Side-chain recognition between a minibinder and a Pseudomonas DUF2384 protein

The starting design is a 79-residue minibinder with three helices, set against a DUF2384 domain-containing protein from Pseudomonas. All structures and binding outcomes described here come from computer prediction, and none is measured.

Target sequence: MNIEVVDGVAELRVLASVPACSWSLGVALREETHRAYRQALEAYLQIPVAASEHAIHSLIEAGFSIACMHALCERGIILPAEQEGVISGKTLLVRGKENPSLSPDESDRLFRIVHIIAMSEAIFGDHEKARRWLSKPKTQLNGRSPRELLWSCPGAYQIEQMLIRLAEGLYS

Starting design: MRNSFIADLLELIDQMESFLEMLDDDDPEREEARRKVKEYLETSESDDEADPDSAYERAQRFARRLRRRVRRQRQRRKQ

Co-folded model of the target and the binder:
């Protein structure tokens, strides 16, 4: 799969089924950092490194497996509170007997969290450093940690922008 | 205390902390960086800063120093 990266980032805009939140999916990152981001997506959500943006959207619509989400929580990649925000324990109890996959909306919420985690790991170059950064208060966030903002699309977008600015500073 | 000065300084402080996290865990500059970040944060909370433009410039220079050190460490890993 050939993924074209156009100068100016996201200049090749196809009307794909990509989520409306315009996540850049790491295309603003330099090649080696983008590769690390995609490798993290593969490790965490089983999204092939070579998957197109359209293919990623299709995987979200198809729904990530509930077992995949549980593995992320067991490994400490996502927090129990974050798992509850993806799908409530009550809903999970009802669903898990007969449907092994999250709904599209639930998968979109899981992807939002994992996307930020994967970007952080790629930019910081280390899982533990990314984990610490995501958990520590930021003065720009009025003392909240980045992790506390991942529950909403606007909050996650703000964190994504902070990460992009950090990455741009390192390459300049 | 000016709102734009405080916002700009807070962004610099967060940048310093981010670059600090990117340094190798055994880098001796981590402790100096932590002390400097605390010092600049205290400046942002003070109403009696005598020369805010100079304080901002010092913070900028330190943030750039940390960024440069991070880039050097990463360049060495690429070989």
């Amino acid at each position: 799969m050939n993924i074209e990266v156009v100068d100016g980032v996201a200049e090749l805009r196809v009307l794909a089924s990509v989520p409306a939140c315009s996540w850049s999916l790491g295309v603003a990152l330099r090649e080696e950092t983008h590769r690390a981001y995609r490798q993290a997506l593969e490790a965490y959500l089983q999204i092939p490194v070579a998957a197109s943006e359209h293919a990623i959207h299709s995987l979200i619509e198809a729904g990530f497996s509930i077992a995949c989400m549980h593995a992320l929580c067991e490994r400490g990649i996502i927090l129990p509170a974050e798992q509850e925000g993806v799908i409530s324990g009550k809903t999970l109890l009802v669903r898990g007997k007969e449907n092994p996959s999250l709904s599209p909306d639930e998968s979109d919420r899981l992807f939002r969290i994992v996307h930020i985690i994967a970007m952080s790991e790629a930019i910081f170059g280390d899982h533990e450093k990314a984990r610490r950064w995501l958990s520590k208060p930021k003065t720009q966030l009025n003392g909240r940690s980045p992790r506390e903002l991942l529950w909403s699309c606007p909050g996650a977008y703000q964190i994504e922008q902070m990460l992009i600015r950090l990455a741009e500073g390192l390459y300049s | 205390m000016r709102n734009s000065f405080i916002a700009d300084l807070l962004e610099l402080i967060d940048q310093m902390e981010s670059f600090l996290e990117m340094l190798d865990d055994d880098d001796p500059e981590r402790e100096e960086a932590r002390r400097k970040v605390k010092e600049y944060l205290e400046t942002s909370e003070s109403d009696d800063e005598a020369d805010p433009d100079s304080a901002y410039e010092r913070a900028q220079r330190f943030a750039r120093r940390l960024r440069r050190r991070v880039r050097r460490q990463r360049q060495r890993r690429k070989q």

The binder's first helix runs from the target's K138–Q140 loop, past W133 and the nonpolar F124, L166 and L170, to the basic K129 and R132. Its third helix also rests on target L170 and reaches the backbone of I123 and F124. Each trial alters binder residues in the template, meaning the best design so far, and is compared with it.

Trial 1. Predicted affinity for the target after E21R is greatly reduced. In the template, E21 of the first helix lies against target F124 and forms salt bridges with R132 and K136. The arginine variant has no reliable pose, so its contacts cannot be read, but a positive charge among these basic side chains is probably repelled.

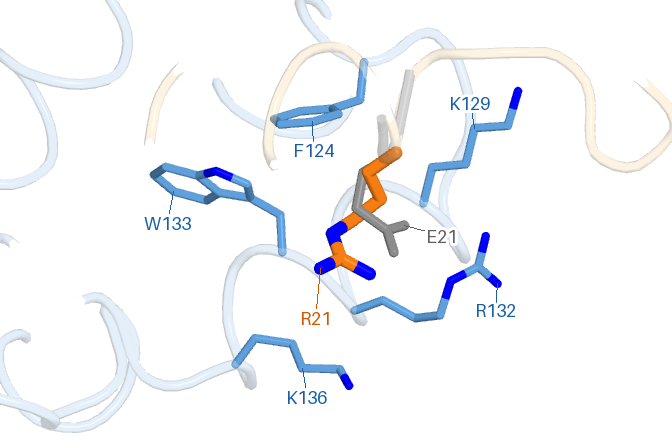
Close-up of E21R with target F124, K129, R132, W133 and K136, showing the old side chain in gray, the new one in orange and target residues in blue. The close-ups each come from a single predicted structure, whose polar contacts are dashed; only those that persist from model to model count as bonds in the text.

Trial 2. The E21H variant, modelled in complex with the target, is seemingly a far weaker binder. Again no pose can be trusted. Histidine is mostly neutral and cannot replace the glutamate's salt bridges, which suggests that merely avoiding a positive charge here is not enough.

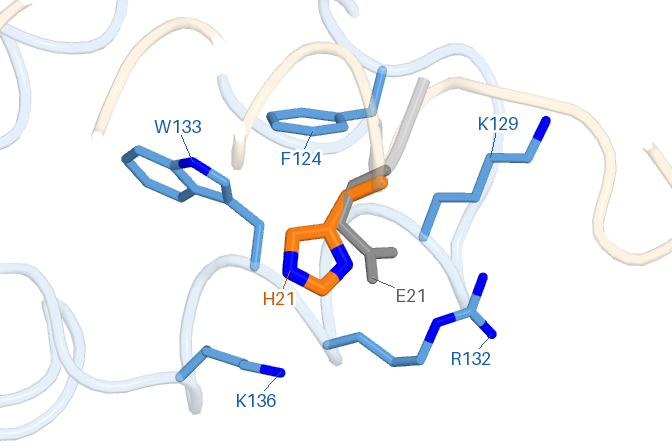
Close-up of E21H with target F124, K129, R132, W133 and K136.

Trial 3. For E17W/R74V, the computed result is much weaker binding. Binder E17, in the first helix, only grazes target P137, and tryptophan finds no lasting contact. R74, in the third helix, donates hydrogen bonds to the backbone of target I123 and F124, whereas valine just brushes Y171. Losing those bonds is a plausible cause, but the effects of the two changes cannot be separated.

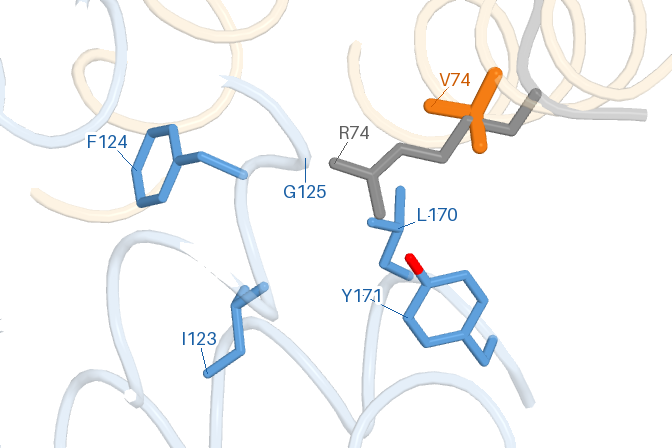
Close-up of R74V with target I123, F124, G125, L170 and Y171.

Trial 4. One would expect the F5L variant to bind the target more tightly than the template. Neither side chain at this first-helix position keeps contact with the target. Elsewhere, binder M22 gains contact with target L166, while binder R67 leaves G169 and binder R71 loses its hydrogen bond to the S172 backbone. These shifts do not clearly explain the gain, which may arise within the binder's own fold. F5L enters the template.

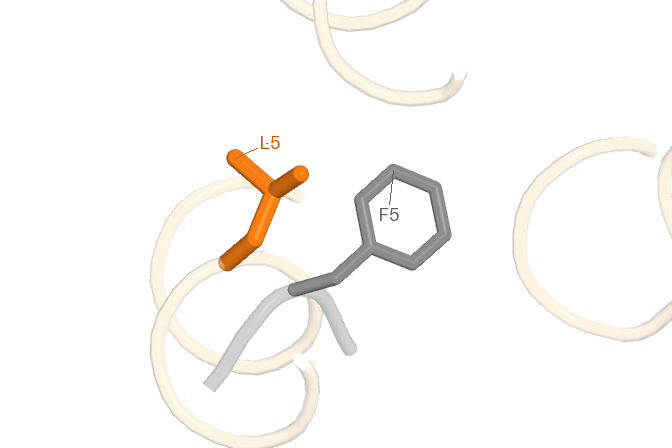
Close-up of F5L, with no target residue near enough to be drawn.

Trial 5. Predicted affinity after E21D/A63L is essentially unchanged. The shorter aspartate keeps the salt bridge to target K136 but no longer reaches F124, K129 or R132, while binder D24 picks up a salt bridge to K129. Position 63, in the third helix, has no lasting target contact either way. Retaining a negative charge at position 21 may be what makes the shortening tolerable. The template stays as it is.

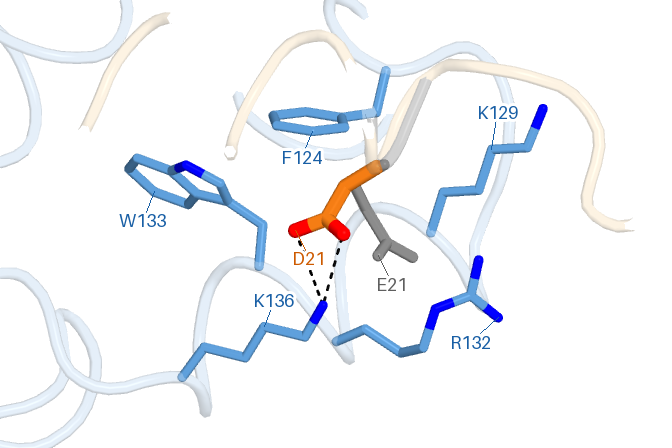
Close-up of E21D with target F124, K129, R132, W133 and K136.

Trial 6. Modelled with the target, F19L/D25Q seems to bind about as well as the template. Binder F19, in the first helix, covers target L166 and L170, and leucine retains only L166. In the following loop, glutamine gives up the D25 salt bridge to target R132. New contacts, including a hydrogen bond from binder R74 to target Y171, may offset these losses. Neither change is kept.

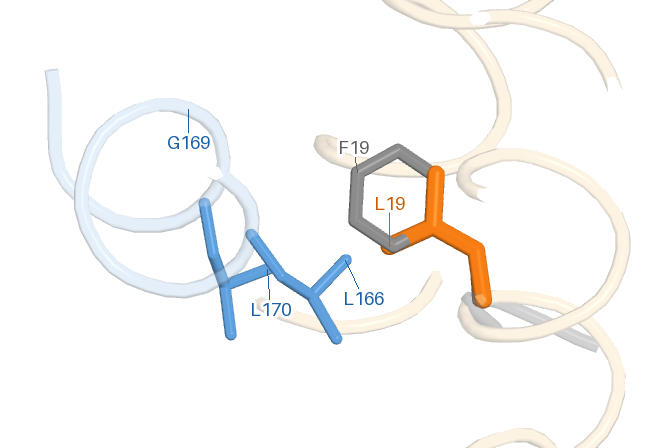
Close-up of F19L with target L166, G169 and L170.

Trial 7. Computation gives weaker binding for D14G. The first-helix aspartate nestles against target K138, T139 and Q140, hydrogen-bonding to both backbone and side chains of T139 and Q140. Glycine hardly reaches Q140, and binder L10 also loses hold of T139. Binder E11 and E17 form new hydrogen bonds to the loop, apparently without making up the loss. Glycine may also loosen the helix.

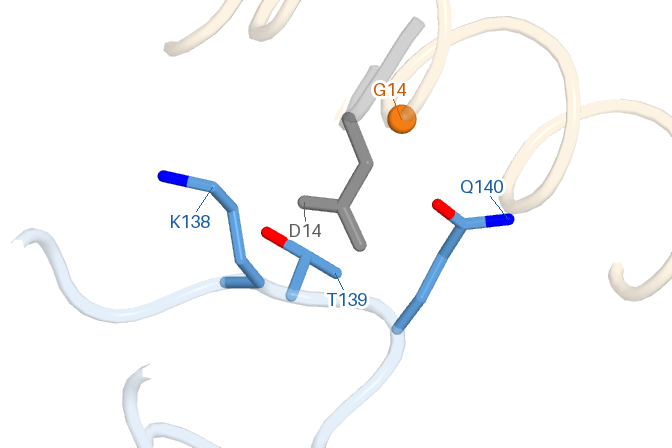
Close-up of D14G with target K138, T139 and Q140.

Trial 8. The E11R/L23V variant would be expected to bind about as tightly as the template. Arginine at position 11, in the first helix, still lies against target Q140 but forfeits the salt bridge to R165. Valine in the loop lacks the backbone hydrogen bond that L23 makes to target K129, which instead pairs with binder D24. The lost bonds appear dispensable, at least in this combination, and the template is retained.

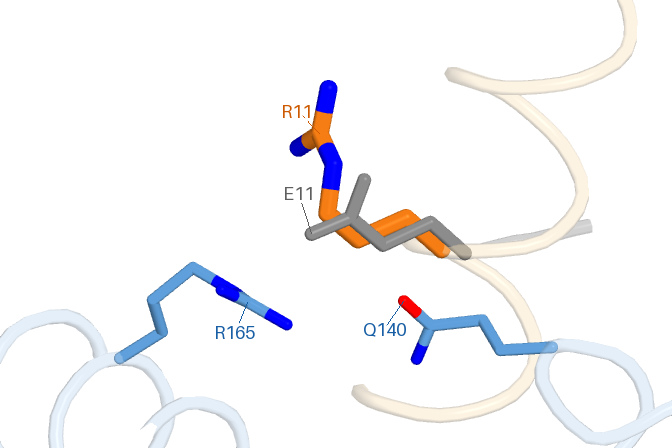
Close-up of E11R with target Q140 and R165.

Trial 9. Affinity after D24L is predicted to fall. This loop position only skims target K129 with either side chain, but the neighbouring bonds suffer. Binder E21 loses its salt bridge to K136, L23 its backbone hydrogen bond to K129, and D25 its salt bridge to R132. The aspartate may help shape the loop and keep it attractive to this basic surface.

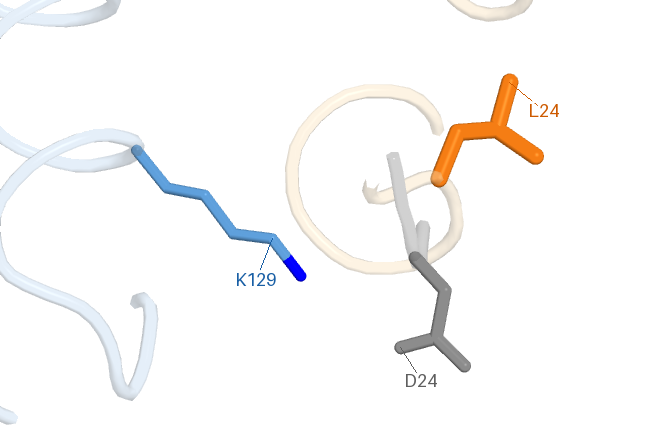
Close-up of D24L with target K129.

Trial 10. In the modelled complex, Q15M/R71M appears to be a stronger binder. Binder Q15, in the first helix, scarcely meets target L166 and G169, whereas methionine settles against both. In the third helix, M71 keeps the arginine's contact with target L170 and adds Y171, and binder R67 gains a hydrogen bond to the L170 backbone. Flexible nonpolar side chains plausibly suit this hydrophobic patch, though neither change can be credited alone. Both join F5L in the template.

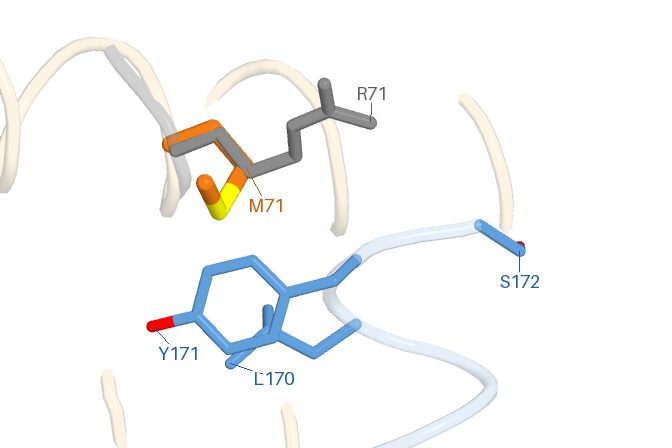
Close-up of R71M with target L170, Y171 and S172.

Trial 11. For L12V, the calculation points to weaker binding. Neither residue holds a target contact, yet binder L10 lets go of target T139 and binder E11 of Q140. Valine is smaller than leucine and less suited to a helix, so it may unsettle the stretch of the first helix that meets this target loop.

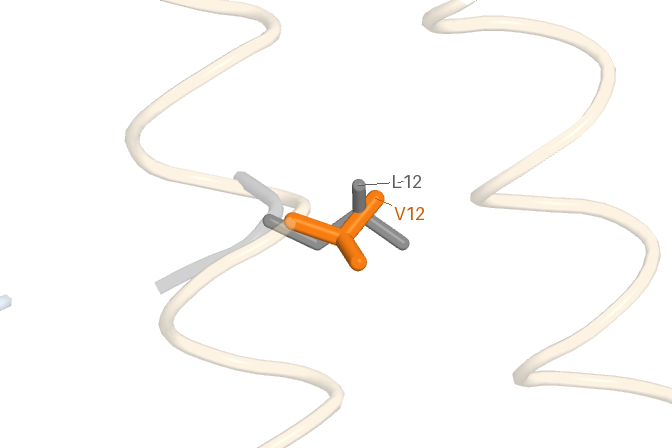
Close-up of L12V, with no target residue near enough to be drawn.

Trial 12. One would expect D14T/E21Q to bind far more weakly than the template. Threonine touches target Q140 but makes none of the aspartate's hydrogen bonds to the loop. Glutamine shifts toward target W133, K136 and K138, hydrogen-bonding to K138 but losing the salt bridges to R132 and K136. Both polar attachments of the first helix are disturbed, and either could account for much of the decline.

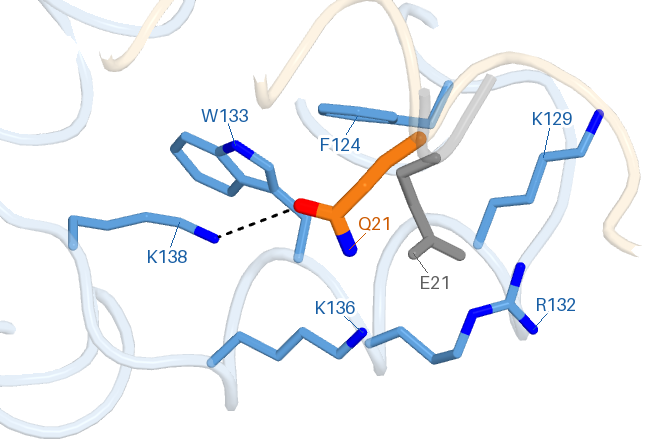
Close-up of E21Q with target F124, K129, R132, W133, K136 and K138.

Trial 13. Predicted affinity after E11D/E21Q is sharply reduced. The shorter D11 all but loses target Q140, and Q21 rests only on W133. Binder D14 gains a salt bridge to target K138 but loses its hydrogen bonds to T139. E21Q is never tested alone, yet its presence here and in trial 12 fits a need for negative charge at position 21.

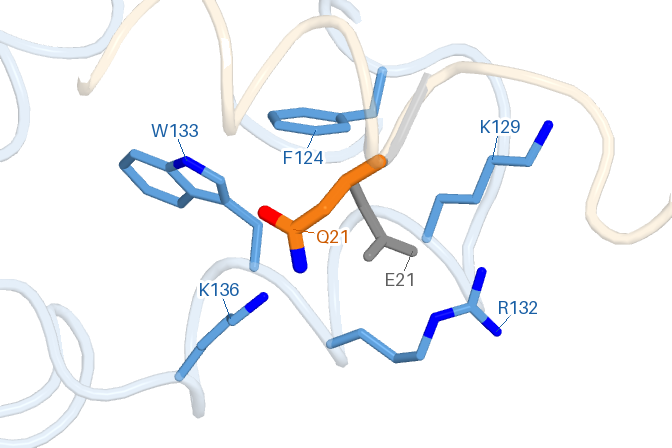
Close-up of E21Q with target F124, K129, R132, W133 and K136.

Trial 14. The R35E variant, as modelled, is seemingly no different as a binder. This second-helix position has no persistent target contact before or after, which probably explains why even a charge reversal matters little. The change is not adopted.

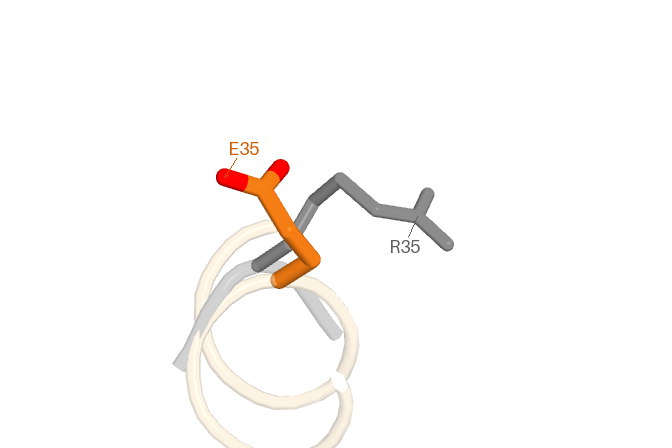
Close-up of R35E, with no target residue near enough to be drawn.

Trial 15. Computed binding for L10I is much the same as for the template. Isoleucine keeps the contact with target T139 and adds Q140, but the backbone hydrogen bond from position 10 to T139 disappears, as does a hydrogen bond from binder D14 to T139. Gains and losses seem to balance, and leucine stays.

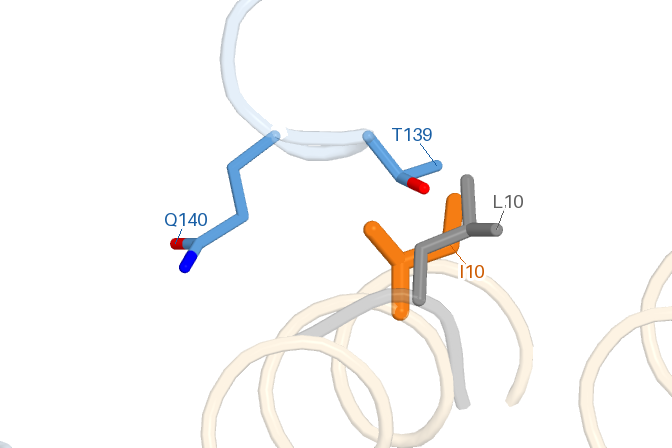
Close-up of L10I with target T139 and Q140.

Trial 16. The D26S variant is expected to bind about as tightly as the template. Neither side chain engages the target steadily, so this loop charge appears less important than that of D24. The template is left alone.

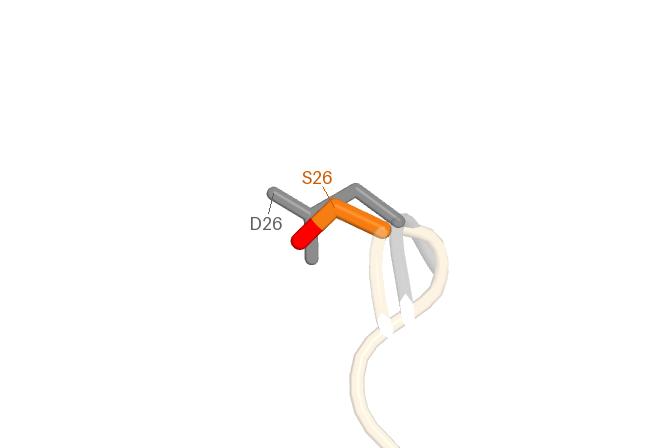
Close-up of D26S, with no target residue near enough to be drawn.

Trial 17. Affinity after S18D is predicted to drop steeply. Binder S18, in the first helix, hydrogen-bonds to target W133 and lies against L166. Aspartate keeps both interactions, presses on W133 and adds a salt bridge to K138. However, binder D14 loses its close packing with K138, M15 leaves L166, and L10 loses its backbone hydrogen bond to T139. A larger, charged group probably costs more to bury here than its salt bridge repays.

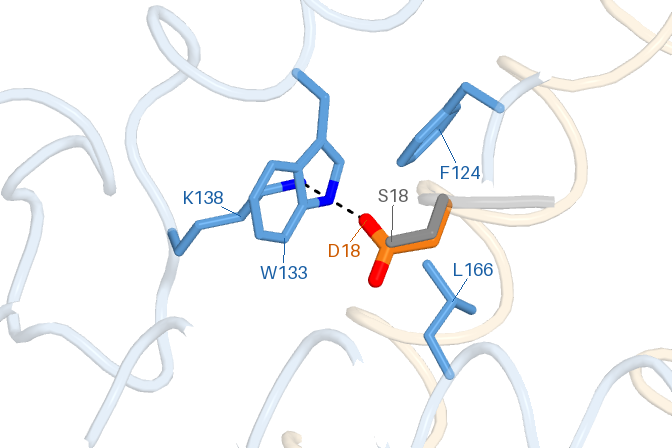
Close-up of S18D with target F124, W133, K138 and L166.

The best design overall is the template from trial 10, which carries F5L/Q15M/R71M. It is predicted to bind more tightly than the starting design, and its interface is modelled with confidence.

Final design: MRNSLIADLLELIDMMESFLEMLDDDDPEREEARRKVKEYLETSESDDEADPDSAYERAQRFARRLRRRVMRQRQRRKQ

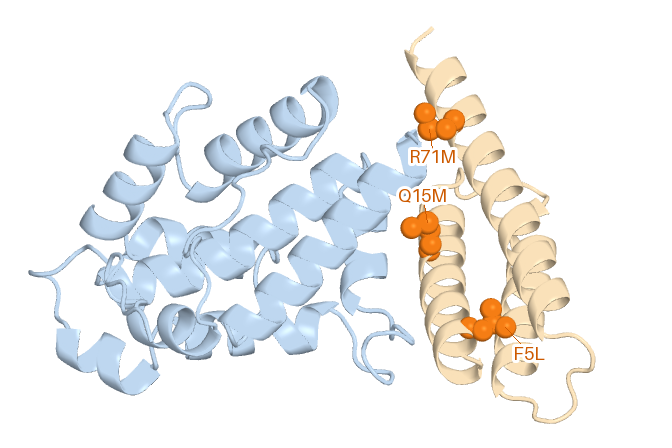
The final complex, with the target in pale blue, the binder in pale orange and the side chains that differ from the start as orange spheres.

For this target, the predictions favor a helix held by polar side chains on either side of a nonpolar patch. They favor aspartate at binder position 14 for the target's K138–Q140 loop, a small uncharged serine at 18 beside W133, and an acid at 21 for the basic R132 and K136. Target L166, G169, L170 and Y171 appear to suit nonpolar partners, with methionines at binder positions 15 and 71, favored as a pair, joining F19, M22 and V70. Binder R74 seems worth keeping for its bonds to the target backbone, although it is never changed alone.

The predictions also favor leucine at binder positions 5 and 12 and aspartate at 24, despite their having little or no direct contact, and allow some freedom at 10, 26 and 35. They argue against a basic or neutral residue at 21, glycine at 14, aspartate at 18, valine at 12 and leucine at 24.